Biochemist: A histidine stands out at this site, with aliphatic and aromatic side chains of the binder gathered around it. It belongs to our target, the mannitol dehydrogenase C-terminal domain-containing protein from Heterosigma akashiwo, and the binder is a three-helix minibinder of 66 residues.

Target sequence: MMVNGMHTTLAFMTLCMREEGNTPGTHVLLNYAEETKEVRARVWAWATGRLLMLAWEHDLEIMADAHGVEGERALCGVLLDYARVTLRRFSGVSDTTTRVLSGGVANRWETRLKPVHDFLQGTQKLDRFGRLLLREAGVELPSLRHQVAELVAEGRRFTGQGAKKAAKQ

Starting binder: MSEEEVMRRLIELLKEIYEYLENGDFSLANEKFQEFRELIEKVLSSGDFSSRVKLPAKIFKKIYFD

Predicted starting complex, target first:
């Protein structure tokens, strides 16, 4: 889910930065290559968080064998390189929040954002590969947890849960 | 195709996709993504392949399409 998850993340970041209300409108997606260092770091943190969850869920030897590489360092390099070039791909495409989230805003939040947050909140200590991955990505675990939690919390307002609470007022 | 040939082809496709993406050849990259997806789906739907190929195919699907 790295490619689709990164696309969904960009769409939610775009909504959080540009939509003023709780009803998601149509916005041109953030262009990763043209954004500020701060915005790019948030996107990269999400990509890193997804890779951590993926590595935790699967056998690293099988992942390395699938990619035709030996060892954890080579696997780490392949995964980070692919994430990097995939983000460049999204910078070459003009897309909108409505198109990317057409499968349902609440559904995308629950299936593509929240699981990464829940994984990181449940992880107290990384294994050796997770530490290697964060080091090579240049991302610190507390900052990663914070950025993922922040986007998930901010993006929740577009899922209708906030609308239900607001209607009660 | 033998299991070894399938694995070699999947890795070759991924390398081609990476190279096209790095060069900004997004149309060509998309063509190779389609070929990659089709081969993965063929592997996963067939009873003729062992877990030696099916496990890598499931991992590729999880990483690159799901």
């Amino acid at each position: 889910m790295m490619v689709n998850g990164m696309h969904t993340t960009l769409a939610f970041m775009t909504l959080c930065m540009r939509e003023e209300g709780n009803t998601p409108g149509t916005h041109v997606l953030l262009n990763y290559a043209e954004e500020t260092k701060e915005v790019r770091a948030r996107v990269w943190a999400w990509a890193t968080g997804r890779l951590l969850m993926l590595a935790w869920e699967h056998d690293l030897e099988i992942m390395a064998d699938a990619h035709g590489v030996e060892g954890e360092r080579a696997l780490c390099g392949v995964l980070l390189d692919y994430a990097r070039v995939t983000l460049r791909r999204f910078s070459g495409v003009s897309d909108t929040t409505t198109r990317v989230l057409s499968g349902g805003v609440a559904n995308r939040w629950e299936t593509r954002l929240k699981p990464v947050h829940d994984f990181l909140q449940g992880t107290q200590k990384l294994d050796r590969f997770g530490r290697l991955l964060l080091r090579e990505a240049g991302v610190e675990l507390p900052s990663l947890r914070h950025q993922v939690a922040e986007l998930v919390a901010e993006g929740r307002r577009f899922t209708g849960q906030g609308a239900k609470k607001a209607a009660k007022q | 195709m033998s299991e070894e040939e399938v694995m070699r082809r999947l890795i070759e496709l991924l390398k081609e996709i990476y190279e096209y993406l790095e060069n900004g050849d997004f149309s060509l990259a998309n063509e190779k993504f389609q070929e990659f997806r089709e081969l993965i789906e063929k592997v996963l739907s067939s009873g003729d392949f062992s877990s030696r190929v099916k496990l890598p195919a499931k991992i590729f699907k999880k990483i690159y399409f799901d």

Structural biologist: That is the target's His67. Every structure and outcome here is computed, so each verdict comes from a model's view of the interface and not from an assay. Each candidate is made from the best design so far, the incumbent, and compared with it.

Biochemist: Take I59K. The binder's Ile59, in helix 3, rests against the target's Ile62 and Met63. What does lysine do there?

Structural biologist: It makes the candidate less likely to bind, by the model, so the starting design stays. No reliable binding arrangement emerges. The likely trouble is a charged side chain facing a hydrophobic patch that cannot replace the water it would have to shed.

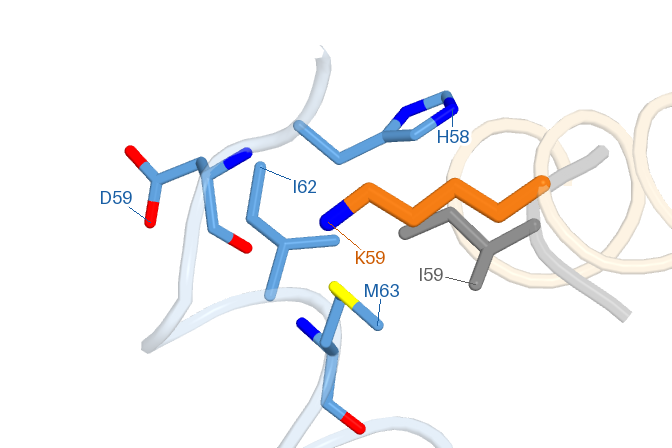
I59K laid onto the earlier design's pose, with the old side chain gray, the new one orange and target residues His58, Asp59, Ile62 and Met63 blue. Here and below, any dashes link polar atoms that lie close in one sampled model; only those that persist from model to model count as bonds in the text.

Biochemist: What about N30D? Asn30, in the binder's helix 2, only grazes the target's Arg89.

Structural biologist: By the model, this candidate is more likely to bind, and it becomes the incumbent. Asp30 forms a salt bridge with that arginine. Aspartate is nearly the shape of asparagine, so the gain probably comes from putting a negative charge within reach of a positive one.

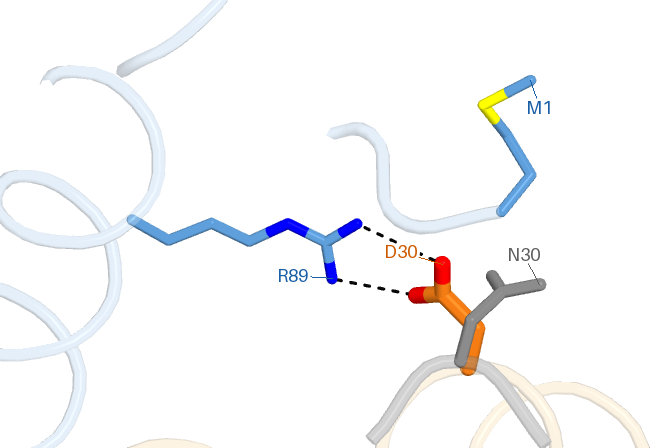
N30D with the target's Met1 and Arg89.

Biochemist: R52Y changes the binder's Arg52, in helix 3, which has no lasting contact with the target in this incumbent. How does it fare?

Structural biologist: The predicted chance of binding is about the same, and arginine stays. Tyr52 finds no steady partner either, so its ring presumably adds little to the interface.

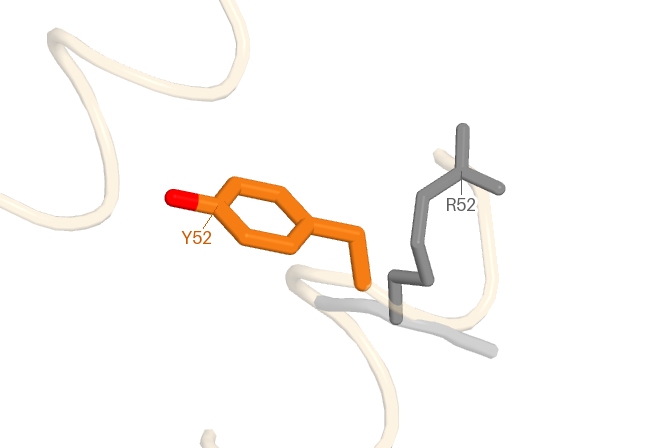
R52Y, with no target residue near enough to be drawn.

Biochemist: In the binder's helix 2, Phe26 lies against the target's Arg89. What happens with F26Q?

Structural biologist: The model makes it less likely to bind, and the edit is dropped. The binder can no longer be placed with confidence. An aromatic ring offers arginine a broad, flat surface, which a flexible, polar glutamine probably cannot supply.

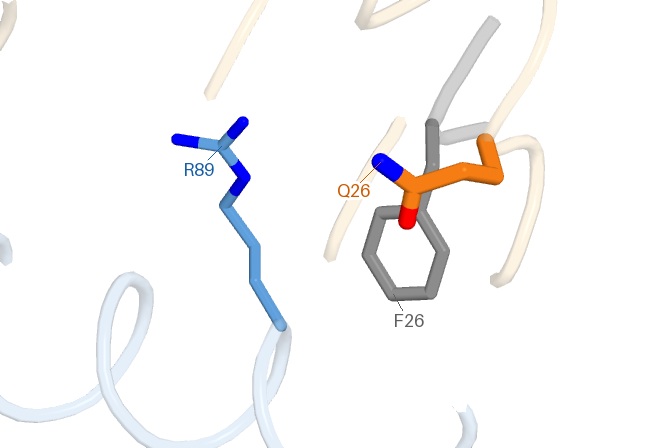
F26Q beside the target's Arg89.

Biochemist: And R37Q? The binder's Arg37, further along that helix, just brushes the target's Met1.

Structural biologist: Binding is about as likely as before in the prediction, so the incumbent holds. Gln37 has no consistent contact with the target, and there was apparently little to lose at this position.

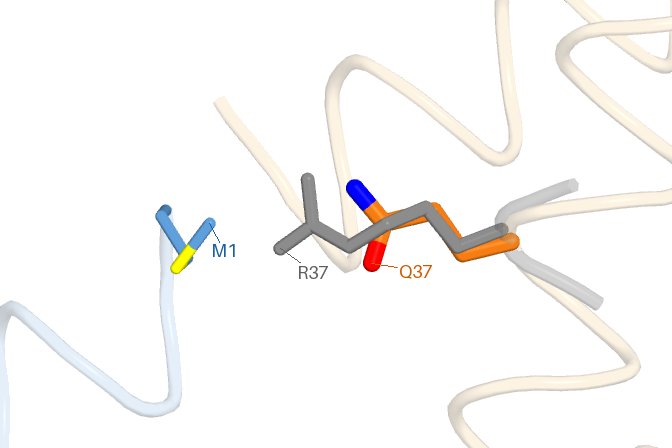
R37Q near the target's Met1.

Biochemist: F26Y returns to the binder's Phe26, still resting on the target's Arg89. What does tyrosine do?

Structural biologist: This candidate is far more likely to bind, by the model, and takes over as incumbent, carrying Asp30 with it. Tyr26 lies against the same arginine. Elsewhere, the binder's Tyr18 moves from the target's Val78 to Asp81 and Val85, and the binder's Ile63 gains a backbone-to-backbone hydrogen bond with the target's Met2. Together with the glutamine result, this suggests that the ring matters. The hydroxyl may suit the polar surroundings, but the contacts at this position do not explain so large a gain.

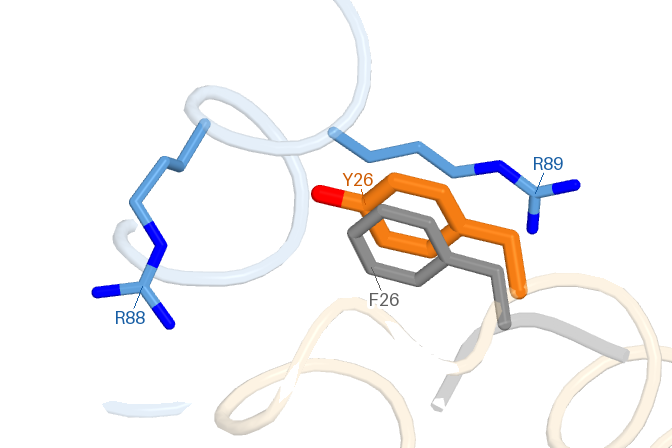
F26Y with the target's Arg88 and Arg89.

Biochemist: In the binder's helix 1, Met7 scarcely reaches the target's Ala66. How does M7H compare?

Structural biologist: It comes out more likely to bind in the model, and the edit is carried forward. His7 sits against that alanine and hydrogen-bonds to its backbone. Histidine can donate a hydrogen bond where methionine's side chain cannot, which plausibly turns a glancing contact into a specific one.

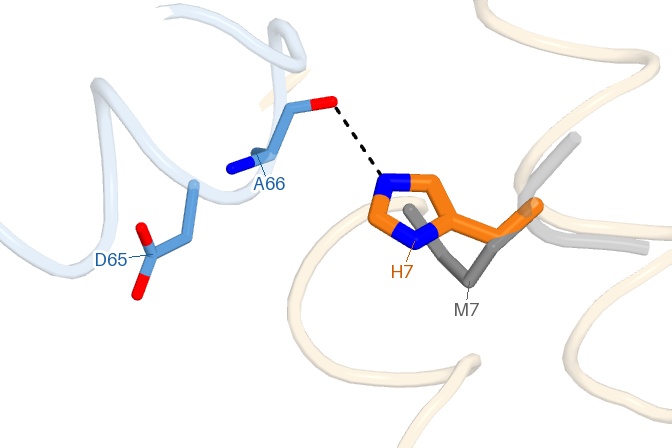
M7H with the target's Asp65 and Ala66.

Biochemist: The binder's Phe60, in helix 3, leans on the target's Ala66 and His67. What comes of F60L?

Structural biologist: A new incumbent, more likely to bind by the model. Leu60 keeps the contact with the alanine and gives up the one with the histidine. Meanwhile the binder's His7 shifts from the target's Ala66 to Asp65, hydrogen-bonding to both its side chain and its backbone. The smaller leucine may let the helices settle differently while keeping this spot hydrophobic, so the benefit could be indirect.

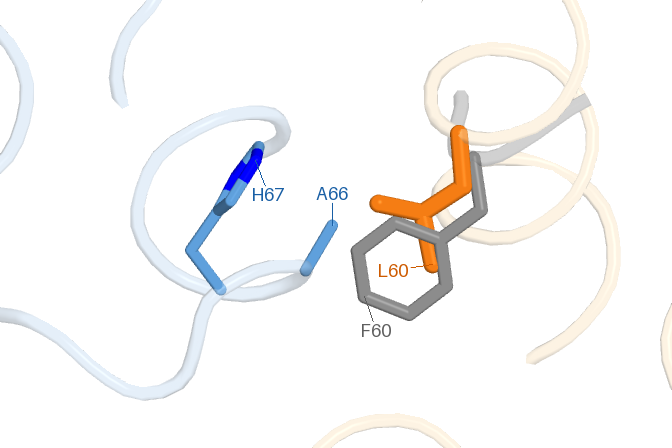
F60L beside the target's Ala66 and His67.

Biochemist: E3D shortens Glu3, near the start of the binder's helix 1, which has no stable contact with the target. What follows?

Structural biologist: The modelled likelihood of binding hardly moves, and the edit is not kept. Asp3 also stays free of steady contacts, so the same charge on a shorter side chain probably makes no difference to the target.

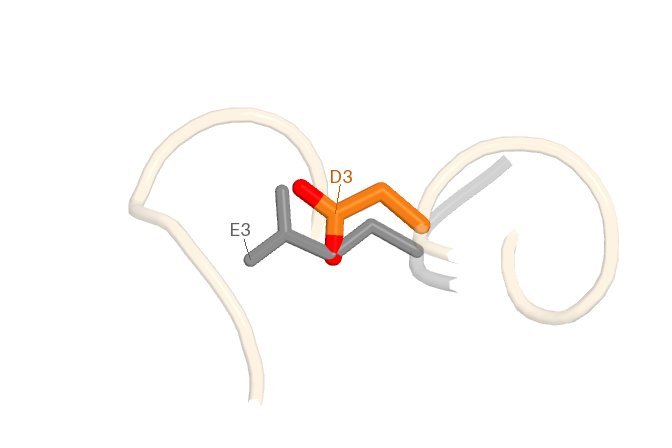
E3D, with no target residue close enough to appear.

Biochemist: The binder's Glu22, in helix 1, hydrogen-bonds through its backbone to the target's Arg88. What about E22A?

Structural biologist: It is neither more nor less likely to bind to any clear degree, by the model, and glutamate stays. Ala22 makes the same backbone bond, which likely explains why most of the side chain can go.

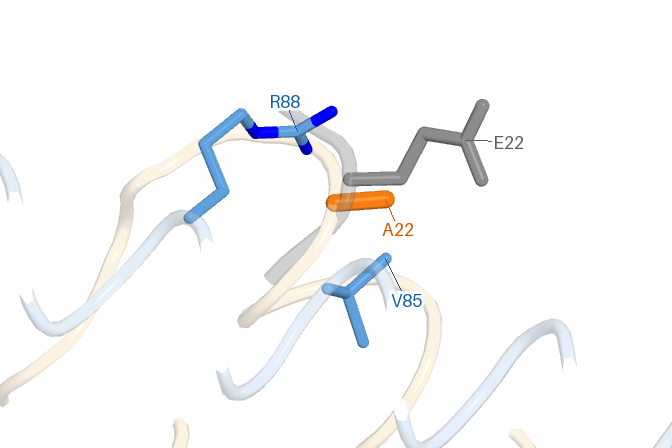
E22A with the target's Val85 and Arg88.

Biochemist: Tyr64, in the binder's helix 3, nestles against the target's Met2, His67 and Tyr82 and hydrogen-bonds to that histidine. How does Y64E do?

Structural biologist: The model finds it far less likely to bind, so tyrosine remains. Glu64 still hydrogen-bonds to the target's His67 and touches Tyr82, but the close packing against Met2 and His67 is gone. A hydrogen bond alone seems unable to replace the ring, and partly burying a charge may add to the cost.

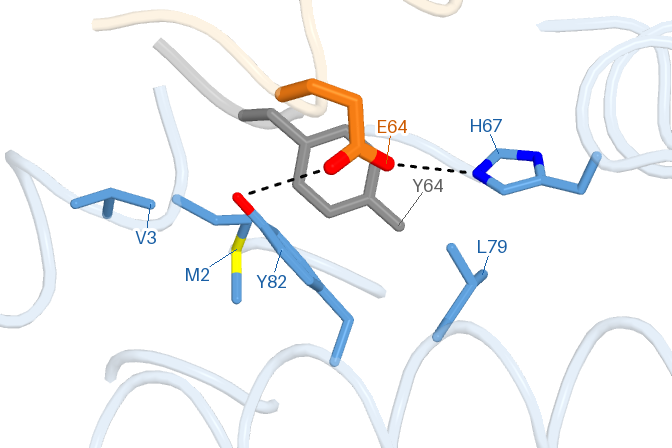
Y64E among the target's Met2, Val3, His67, Leu79 and Tyr82.

Biochemist: Consider K58Y. Lys58, in the binder's helix 3, has no regular partner on the target.

Structural biologist: Predicted binding is about equally likely, and the incumbent stands. Tyr58 does come to lie against the target's His58, but that contact may be too peripheral to contribute much.

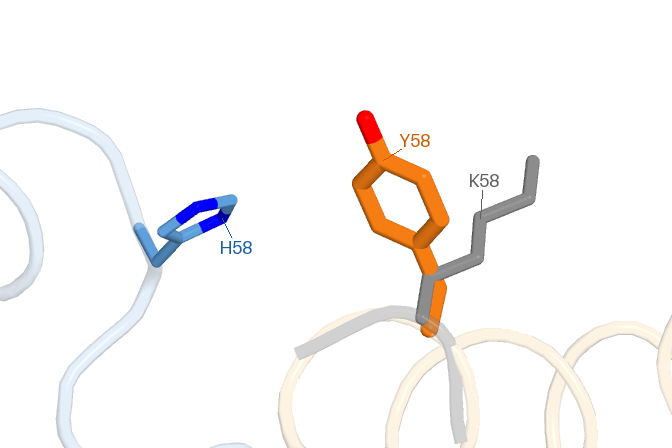
K58Y beside the target's His58.

Biochemist: The binder's Leu14, in helix 1, touches the target's His67 and Tyr82, and its backbone hydrogen-bonds to that tyrosine. What does L14Q bring?

Structural biologist: No real change in how likely it is to bind, by the model, so leucine is retained. Gln14 stays against the target's His67 and trades the Tyr82 contacts for a hydrogen bond to the backbone of Ala66. The binder's Leu21 now meets the target's Tyr82, so gains and losses may cancel.

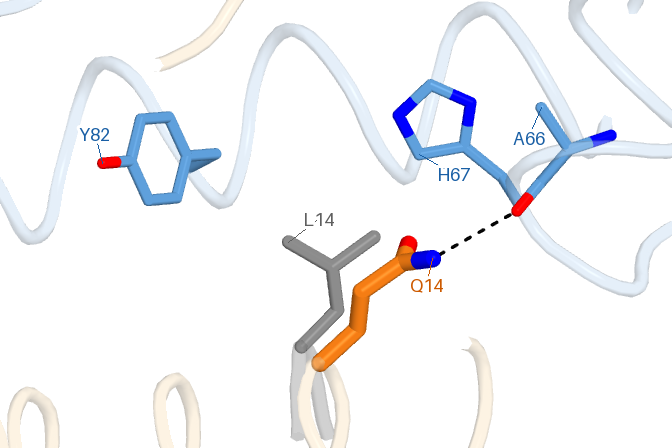
L14Q with the target's Ala66, His67 and Tyr82.

Biochemist: And K62S? The binder's Lys62, in helix 3, lies along the target's His58, and its backbone hydrogen-bonds to the target's Arg50.

Structural biologist: The model rates the candidate about as likely to bind as the incumbent, which stays. Ser62 only skims the target's Arg50, Leu54 and His58. A salt bridge that the incumbent has by now, from the binder's Arg52 to the target's Asp65, also disappears. These contacts appear to bear little of the load.

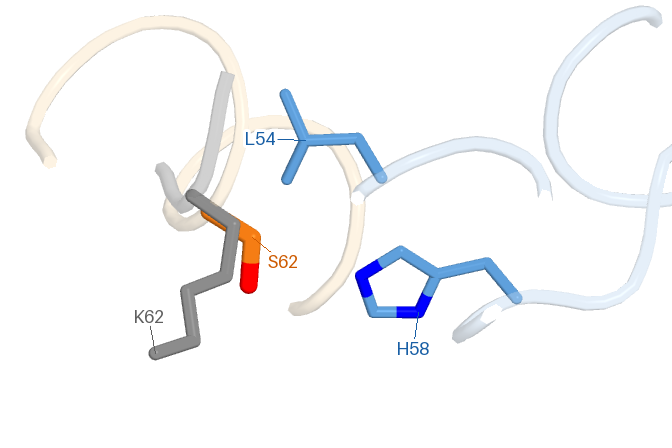
K62S near the target's Leu54 and His58.

Biochemist: Phe65, in the binder's terminal loop, lightly touches the target's Met1 and Asn4. How does F65N turn out?

Structural biologist: Its computed chance of binding is essentially level, and it is not adopted. Asn65 holds no steady contact with the target. The ring was only loosely engaged, which probably makes it dispensable.

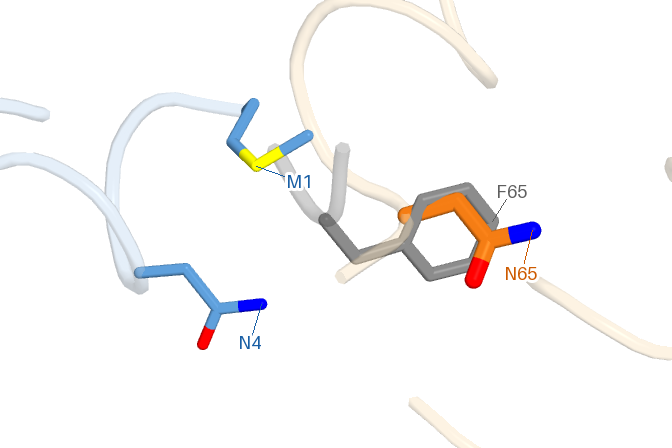
F65N with the target's Met1 and Asn4.

Biochemist: E22Q revisits the binder's Glu22, with its backbone bond to the target's Arg88. What is the verdict?

Structural biologist: About as likely to bind, the model says, and the incumbent is unchanged. Gln22 makes only faint contact with the target's Val85 and Arg88. Taken with the alanine result, this suggests that neither the charge nor the backbone bond is essential.

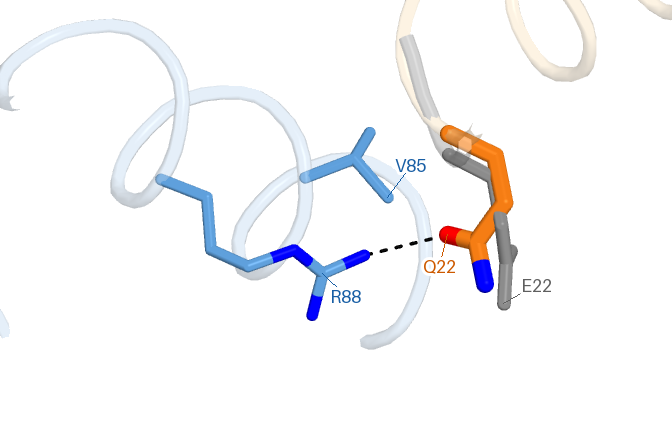
E22Q beside the target's Val85 and Arg88.

Biochemist: What of Y64N? It replaces the binder's tyrosine that sits against the target's Met2, His67 and Tyr82 and bonds to the histidine.

Structural biologist: Binding becomes far less likely in the model, and the edit is discarded. The prediction settles on no trustworthy placement. Asparagine is neutral, so charge alone cannot account for the losses at this position, and the missing ring is the more probable common cause.

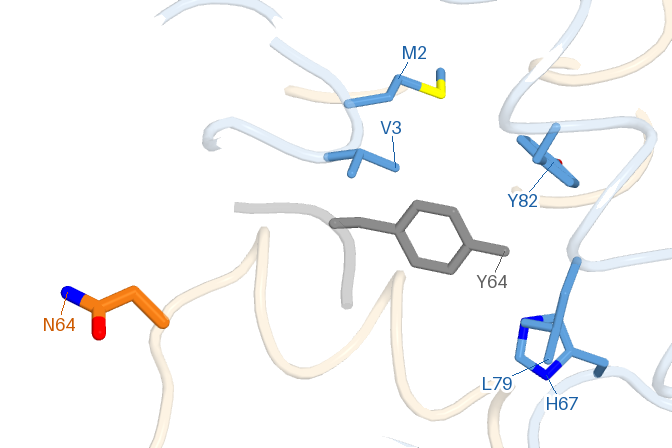
Y64N laid onto the earlier design's pose, with the target's Met2, Val3, His67, Leu79 and Tyr82.

Biochemist: Asp66, at the binder's C-terminus, has marginal contact with the target's Asn4, Arg50 and Arg112. What does D66Q do?

Structural biologist: It leaves the predicted likelihood of binding much the same, so aspartate stays. Gln66 still grazes the target's Asn4 and Arg50. The aspartate has no steady salt bridge to either arginine, which may be why removing its side-chain charge costs so little.

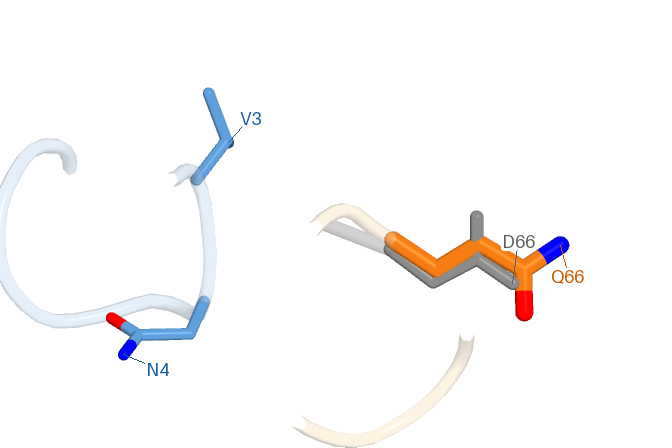
D66Q near the target's Val3 and Asn4.

Biochemist: Y64I puts isoleucine in place of the binder's Tyr64, with its packing against the target's Met2, His67 and Tyr82 and its bond to the histidine. How does that compare?

Structural biologist: By the model it is far less likely to bind, and the incumbent remains. Ile64 touches the target's Tyr82 and bonds to it through its own backbone, but loses Met2 and His67. Hydrophobicity alone seems insufficient. All three replacements fit a need for tyrosine's combination of reach, flat surface and polar tip, though none separates the ring's role from the hydroxyl's.

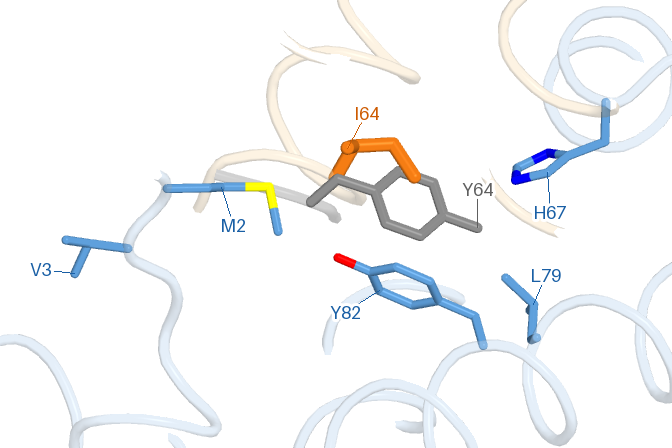
Y64I among the target's Met2, Val3, His67, Leu79 and Tyr82.

Biochemist: Which design comes out best overall?

Structural biologist: The one carrying M7H/F26Y/N30D/F60L. By the model it is far more likely to bind than the starting design, and its interface is predicted with confidence.

Final binder: MSEEEVHRRLIELLKEIYEYLENGDYSLADEKFQEFRELIEKVLSSGDFSSRVKLPAKILKKIYFD

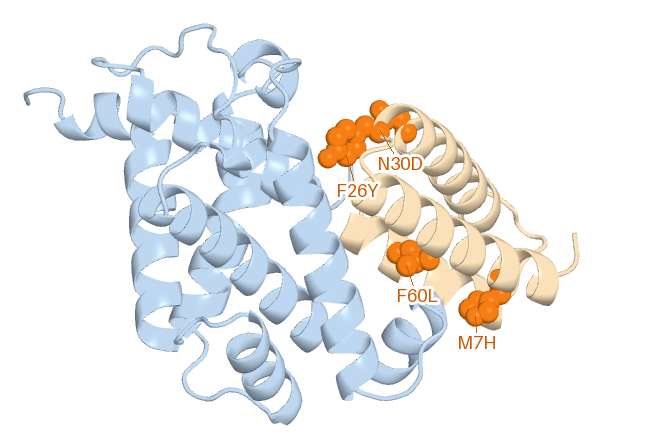
The whole final complex, with the target pale blue, the binder pale orange and the side chains that differ from the start as orange spheres.

Biochemist: So what does this target want from a binder?

Structural biologist: The predictions favor tyrosine at binder position 64, lying against the target's Met2, His67 and Tyr82 and hydrogen-bonding to the histidine. They favor a hydrophobic face on helix 3, with the binder's Ile59 on the target's Ile62 and Met63, and leucine over phenylalanine at binder position 60, against the target's Ala66. The target's Arg89 is best met by an aromatic ring at binder position 26, preferably tyrosine, and by aspartate at 30. Histidine at binder position 7 supplies hydrogen bonds to the target's Asp65.

Binder positions 3, 14, 22, 37, 52, 58, 62, 65 and 66 tolerate the edits tried without a predicted gain. What the predictions disfavor is lysine in the hydrophobic contact at binder position 59, glutamine in place of the ring at 26 and, most strongly, trading the binder's Tyr64 for an acidic, small polar or aliphatic side chain.